Nanobody variants against bacterial large ribosomal subunit protein bL21

Target, bL21: MFAVIKTGGKQYSVAAEDTITVMSLAGEPGDKITFEDVLMLVGDNDTKFGAPFVSGASVTGEIVAHSRGPKVIAFKKRRRQNSKRKRGHRQDLTTVKITGLNAG

Starting nanobody, numbered sequentially along the chain: QVQLVESGGGLVQAGGSLRLSCAASGFTDDGYLQAWFRRAPGKEREFVAAIRLGRGKTYYTDSVKGRFTISRDHAKNTVSLQMNSLRPEDTAVYYCARLDYDVVGYSESFYAYWGQGTRVTVSA

A model of the two together, with the target as the first chain:
């Protein structure tokens, strides 16, 4: 069984015991969290698709660590103005262990 | 100026009921999750209940399931906690808090915005 979750504007395919690294979250290592925005849930004999989220589904996790992402090198010849929020040159990240998938 | 303001605390006998309210003002968006925490005398603040501000899904700590109900009045921008079948161990200062991450967090460290608290005393 696996799920596709959306968090921090990105999507992650996850199964129990997986470790994922997402955009920075609050909390301390050991703290429990729940991802409620589940786009898809794939079981043995069925697949549930959200519209946009699978009703009642959730994915539980535990915070493992906080870290900083790789330095992003911008090419100077481009004046790319994708967003007014340019604080993301180096993103703060959070590593989460997936502890359970719940179908609702 | 963002604010969370609790009301509805008081003294009640065991088995009784109280309804707490939390009014939110000054926020520029609807937020993701609003929660109630409580701090009993001599203890640390603990999670009680939460509600998704957009979808209405609710979460409860085990000791209050079936007795407490969290709900939201979107038009009034308030979140309420209906507390039934109160026990002396429910005696605490109750705090409203708001989380703007897109996860459900159960630790107080996830919450950036807090009210001042409302005292609930349940007499034996």
């Amino acid at each position: 069984m696996f799920a596709v979750i959306k968090t921090g504007g990105k999507q992650y395919s996850v199964a129990a015991e997986d470790t994922i690294t997402v955009m920075s979250l609050a909390g301390e290592p050991g703290d429990k969290i729940t991802f409620e925005d589940v786009l898809m849930l794939v079981g043995d004999n069925d697949t549930k698709f959200g519209a946009p989220f699978v009703s009642g589904a959730s994915v539980t996790g535990e915070i493992v660590a906080h870290s900083r992402g790789p330095k992003v090198i911008a090419f100077k010849k481009r004046r790319r103005q994708n967003s007014k929020r340019k604080r993301g040159h180096r993103q703060d990240l959070t590593t989460v262990k997936i502890t359970g998938l719940n179908a609702g | 100026q963002v604010q969370l303001v609790e009301s509805g605390g008081g003294l009640v006998q065991a088995g009784g009921s109280l309804r707490l309210s939390c009014a939110a003002s000054g926020f520029t968006d609807d937020g993701y999750l609003q929660a109630w925490f409580r701090r009993a005398p001599g203890k640390e603040r603990e999670f009680v209940a939460a509600i998704r501000l957009g979808r209405g899904k609710t979460y409860y700590t085990d000791s209050v399931k079936g007795r407490f109900t969290i709900s939201r009045d979107h038009a009034k921008n308030t979140v309420s906690l209906q507390m039934n079948s109160l026990r002396p161990e429910d005696t605490a200062v109750y705090y409203c808090a708001r989380l703007d991450y897109d996860v459900v967090g159960y630790s107080e460290s996830f919450y950036a915005y807090w009210g001042q608290g409302t005292r609930v005393t349940v007499s034996a």

Every structure and every effect on binding described here is a computed prediction rather than a measurement.

Design 1. Introduced into the starting nanobody, our first incumbent, G105→N produces a large loss in predicted binding. This CDR3 glycine only grazes target K32, and with asparagine the binder has no reliable placement. The loop may need glycine's small size or backbone freedom, and G105 stays.

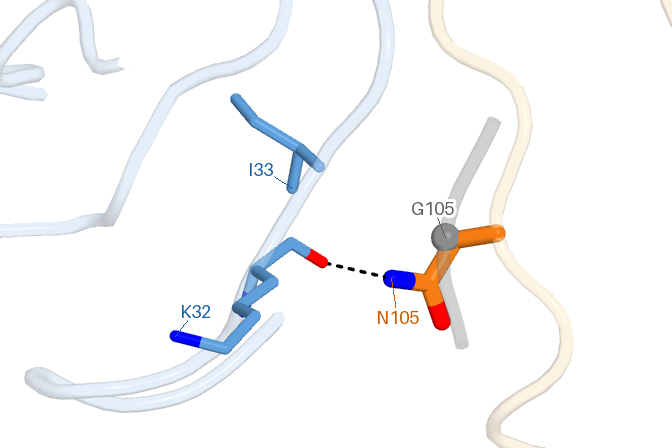
G105→N beside target K32 and I33, with the old residue in gray, the new one in orange and target residues in blue. Only one of the repeated predictions is pictured each time, with dashes for its possible hydrogen bonds; a bond that most other predictions lack is treated as absent in the text.

Design 2. Following V104→S, the modelled complex shows impaired binding. In CDR3, V104 rests against target T34 and makes a backbone-to-backbone hydrogen bond with it. Serine could in principle keep that bond, yet no dependable pose emerges, suggesting that the branched, nonpolar side chain helps hold the pairing.

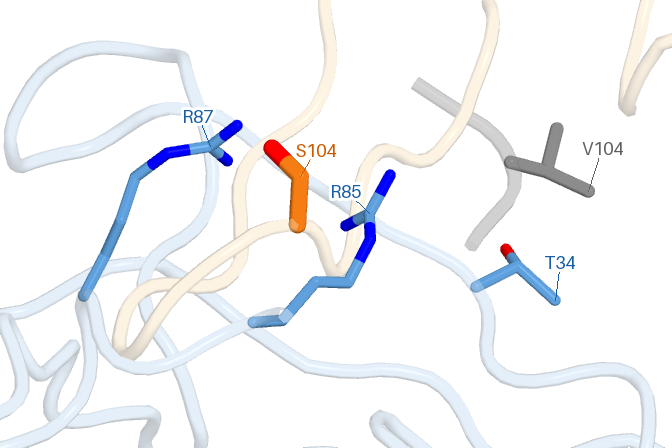
V104→S laid onto the incumbent's pose, with target T34, R85 and R87.

Design 3. For the D102→N variant, predicted binding deteriorates. The CDR3 aspartate lies against target T7, hydrogen bonding to it and to the backbone of G8. Asparagine trades these contacts for a hydrogen bond to target D37, so the carboxylate seems the better acceptor for the T7–G8 stretch.

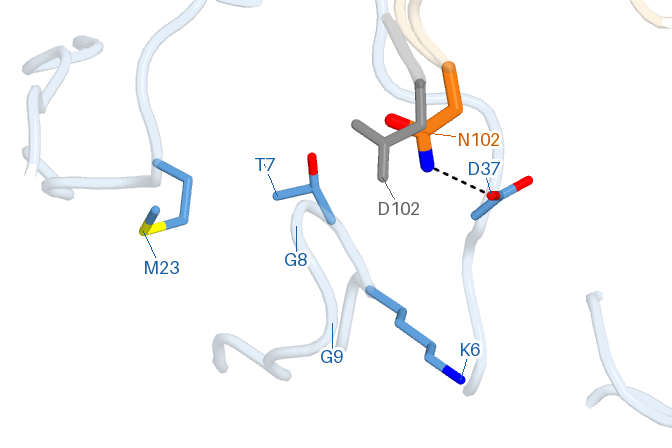
D102→N among target residues including T7, G8 and D37.

Design 4. Relative to the incumbent, V103→H is expected to make the nanobody a far poorer binder. V103 in CDR3 nestles against target L25 and F35, whereas the histidine variant cannot be placed with confidence. A larger, more polar ring probably fits this hydrophobic patch badly.

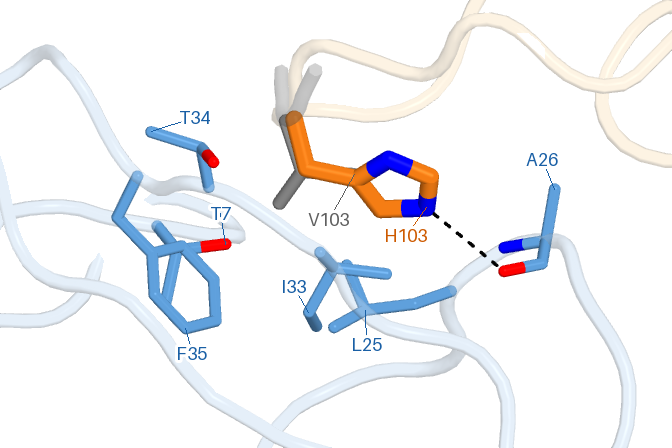
V103→H with target L25, F35 and their neighbours.

Design 5. Were the binder to take on K57→R, the predicted result would be an improvement in binding. The CDR2 lysine touches target E36 and hydrogen bonds to the G56 backbone. Arginine keeps both interactions, adding a salt bridge to E36, packing against G56 and a hydrogen bond to the target's A57 backbone. Its broad guanidinium group likely reaches more acceptors at once. This becomes the incumbent.

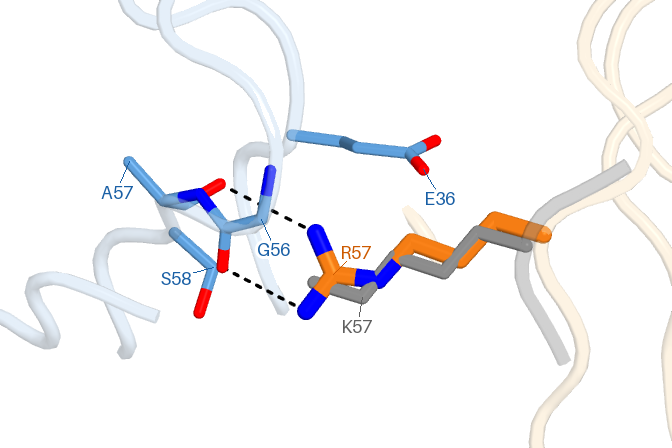
K57→R with target E36, G56, A57 and S58.

Design 6. With R52→Y, the binder is predicted to underperform the incumbent. R52 in CDR2 forms salt bridges with target E36 and D37. Tyrosine still leans on E36 and hydrogen bonds to D37, but a neutral group apparently cannot replace a positive charge beside these acids. R52 stays.

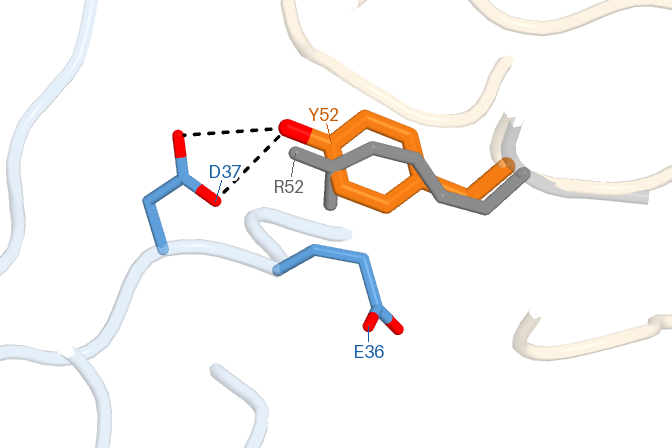
R52→Y with target E36 and D37.

Design 7. Introduced into the incumbent, R57→Q produces a loss in computed binding. Glutamine keeps contact with target E36 but gives up the salt bridge and the hydrogen bonds to the G56 and A57 backbone. Since lysine also trails arginine, both charge and the shape of the donor group probably matter.

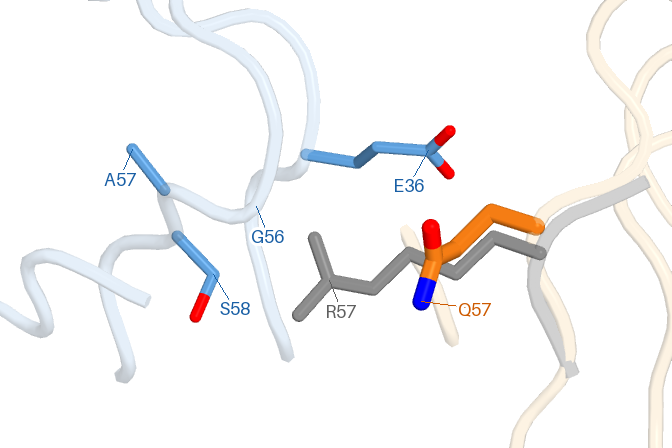
R57→Q with target E36, G56, A57 and S58.

Design 8. Following Y106→Q, the complex shows weaker predicted binding. The CDR3 tyrosine lies across target K32, I33 and T34 and hydrogen bonds to T34, while glutamine hardly reaches K32. Binder R57 and V104 also lose packing, although R55 gains a hydrogen bond to the target's E36 backbone. Covering this strand seems to take a broad ring.

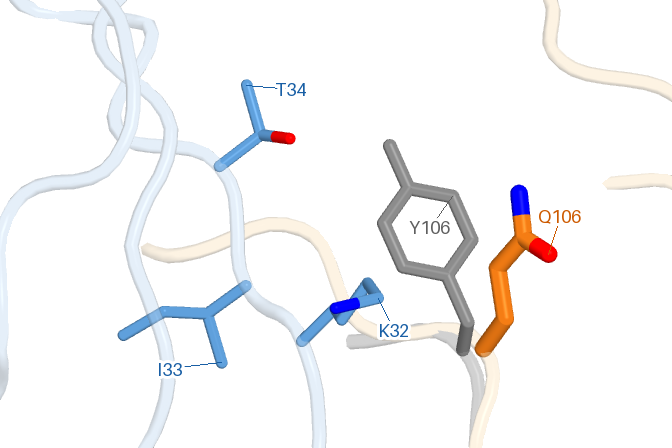
Y106→Q with target K32, I33 and T34.

Design 9. For the Y59→I variant, modelled binding persists roughly unchanged. This CDR2 position loses its hydrogen bond to target E36, and binder R52 and R57 shed contacts too. Binder V104 newly meets E36, which may compensate. The edit is not carried forward.

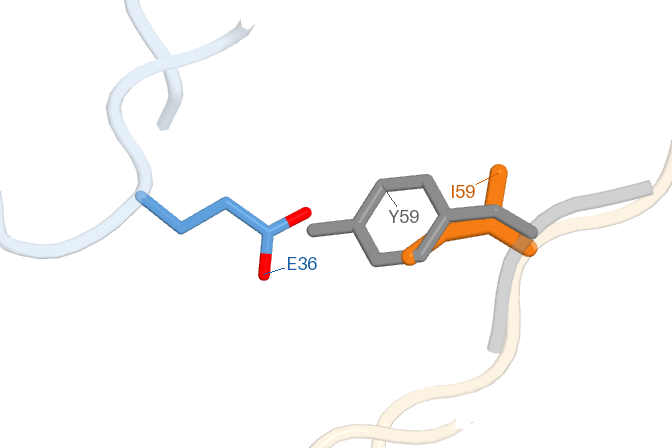
Y59→I beside target E36.

Design 10. Relative to the incumbent, Y106→E makes the nanobody a poorer binder in the prediction. Glutamate could pair with target K32 but merely brushes it, and the ring's contacts with I33 and T34 disappear. As with glutamine, lost coverage of the strand is the likely cost.

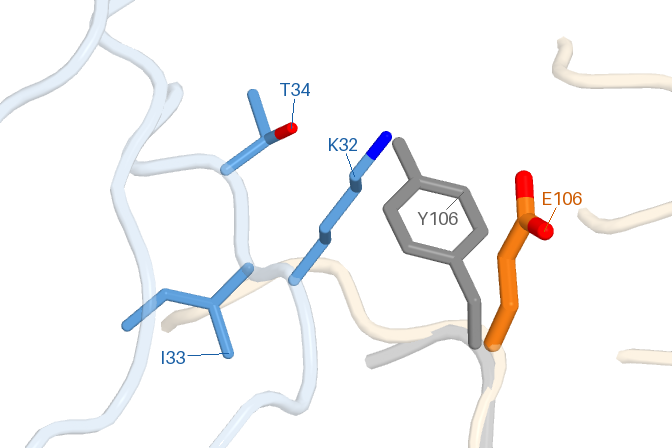
Y106→E with target K32, I33 and T34.

Design 11. Were the binder to take on S107→N, little change in binding would be expected. The CDR3 serine hydrogen bonds to target D31, and asparagine sits against that residue instead. The position appears to tolerate either small polar side chain, and the incumbent keeps serine.

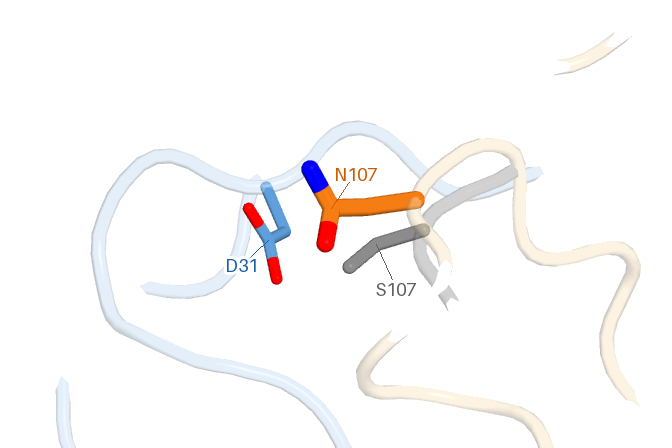
S107→N beside target D31.

Design 12. With Y32→F, the binder is predicted to outperform the incumbent. This CDR1 residue is peripheral: tyrosine skims target E36 and D37, and phenylalanine only E36. Elsewhere, binder Y101 recovers a hydrogen bond to the target's A26 backbone that it also makes in the starting design. These contacts do not clearly explain the gain. F32 joins R57 in the incumbent.

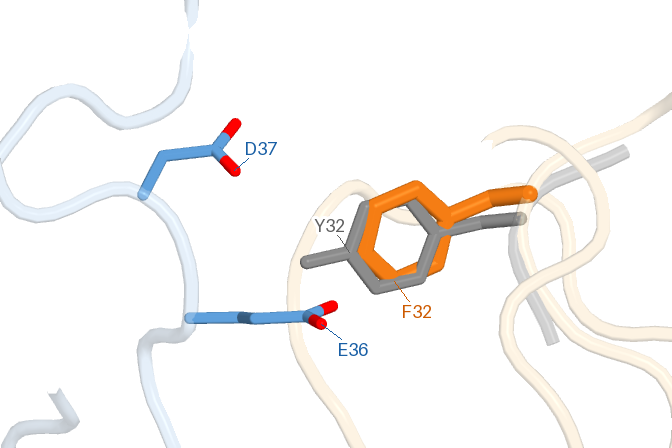
Y32→F with target E36 and D37.

Design 13. Introduced into the new incumbent, Y59→L produces a loss in predicted binding. Like isoleucine, leucine forfeits the hydrogen bond to target E36 while binder V104 gains contact there. Binder R52 and R55 lose packing against E36, and V104 against target T34. The contrast with isoleucine could reflect side-chain shape or the F32 background.

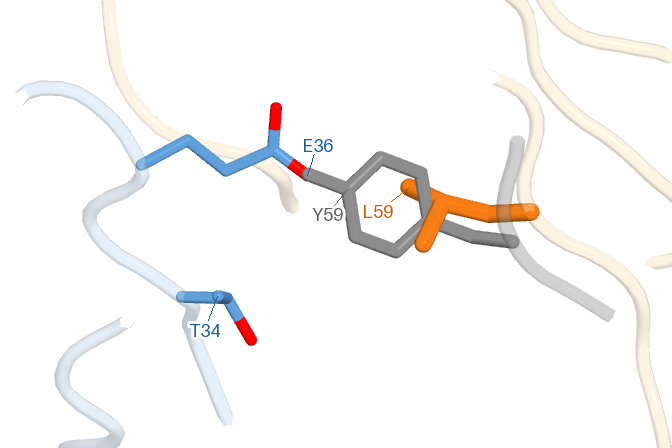
Y59→L with target T34 and E36.

Design 14. Following Y59→A, the modelled complex shows severely impaired binding. Alanine removes both the ring and the hydroxyl that bonds to target E36, leaving no trustworthy pose. Because isoleucine drops that bond at little cost, the missing bulk is the likelier cause. Y59 stays.

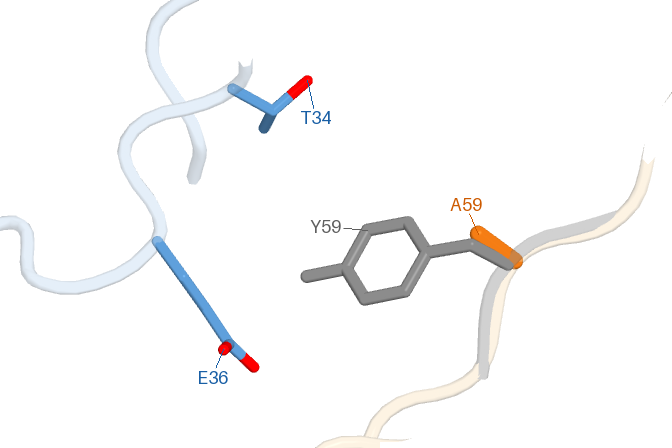
Y59→A laid onto the incumbent's pose, with target T34 and E36.

Design 15. For the Y101→S variant, predicted binding improves greatly. The CDR3 tyrosine presses on target L25 and A26 and hydrogen bonds to the A26 backbone, whereas serine scarcely meets L25. Packing against target E36 passes from binder R52 and R55 to Y59 and V104. R52 also loses its salt bridge with target D37, which now lies near the like-charged binder D102. The smaller residue may let the loop settle better, but the contacts alone do not explain so large a gain. S101 is carried forward.

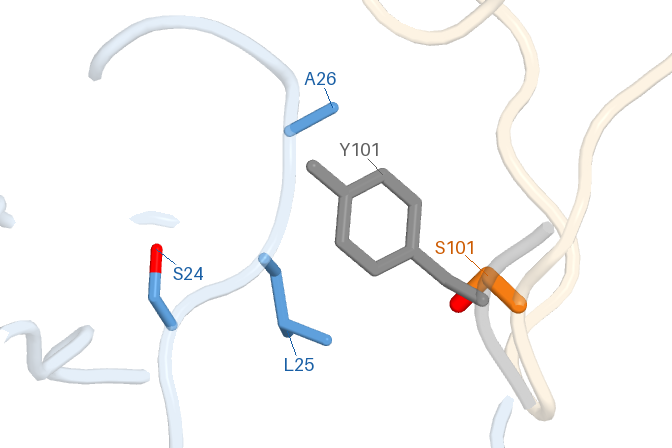
Y101→S with target S24, L25 and A26.

Design 16. Relative to the incumbent, R52→E is expected to make the nanobody a much poorer binder. The salt bridge to target E36 vanishes and the binder adopts a different pose, with E52 hydrogen bonding to target S13. Repulsion from the target's E36 and D37 is a plausible cause, and the edit is dropped.

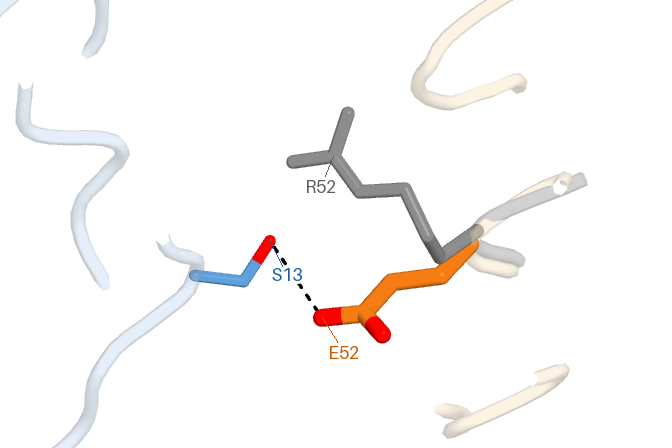
R52→E beside target S13, with the old binder laid onto the new pose.

The best design overall is design 15, which carries Y32→F, K57→R and Y101→S. Its interface is modelled with confidence, and its predicted binding is far better than the starting nanobody's.

Final sequence: QVQLVESGGGLVQAGGSLRLSCAASGFTDDGFLQAWFRRAPGKEREFVAAIRLGRGRTYYTDSVKGRFTISRDHAKNTVSLQMNSLRPEDTAVYYCARLDSDVVGYSESFYAYWGQGTRVTVSA

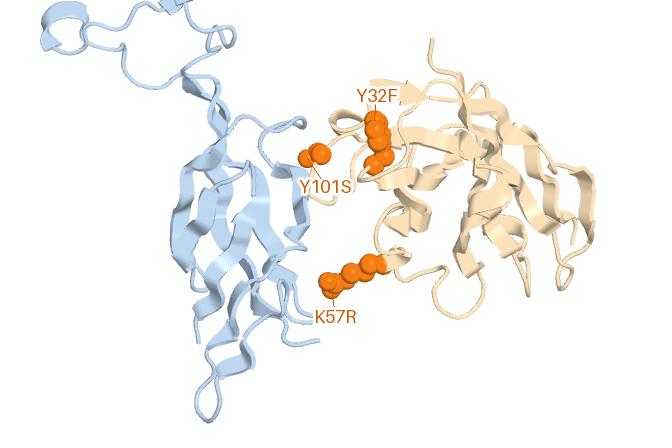
The whole final complex, with the target in pale blue, the binder in pale orange and the side chains that differ from the start as orange spheres.

So what does bL21 want from a binder? The predictions favor a positively charged CDR2 around the target's acidic E36–D37 loop. In the final model, binder R52 pairs with E36, R55 pairs with D37 and rests on target F53, and R57 hydrogen bonds to the target backbone at G56 and A57. Binder position 59 does best with bulk of a suitable shape, tyrosine or isoleucine.

In CDR3, they favor D102 against target T7 and G8, a compact hydrophobic V103 against L25 and F35, V104 along T34, glycine at 105, and aromatic Y106 across the target's K32–T34 strand. Binder S107 and S109 hydrogen bond to target D31, and F110 covers a patch including target I33 and I63, though R55, S109 and F110 are untested by edits. Phenylalanine at binder position 32 and serine at 101 are both preferred to tyrosine despite minimal contact.

The predictions argue against losing the positive charge at binder position 52 or 57, neutralizing D102, placing polar residues at 103 or 104, enlarging G105, swapping Y106 for a flexible polar side chain, or putting leucine or especially alanine at 59.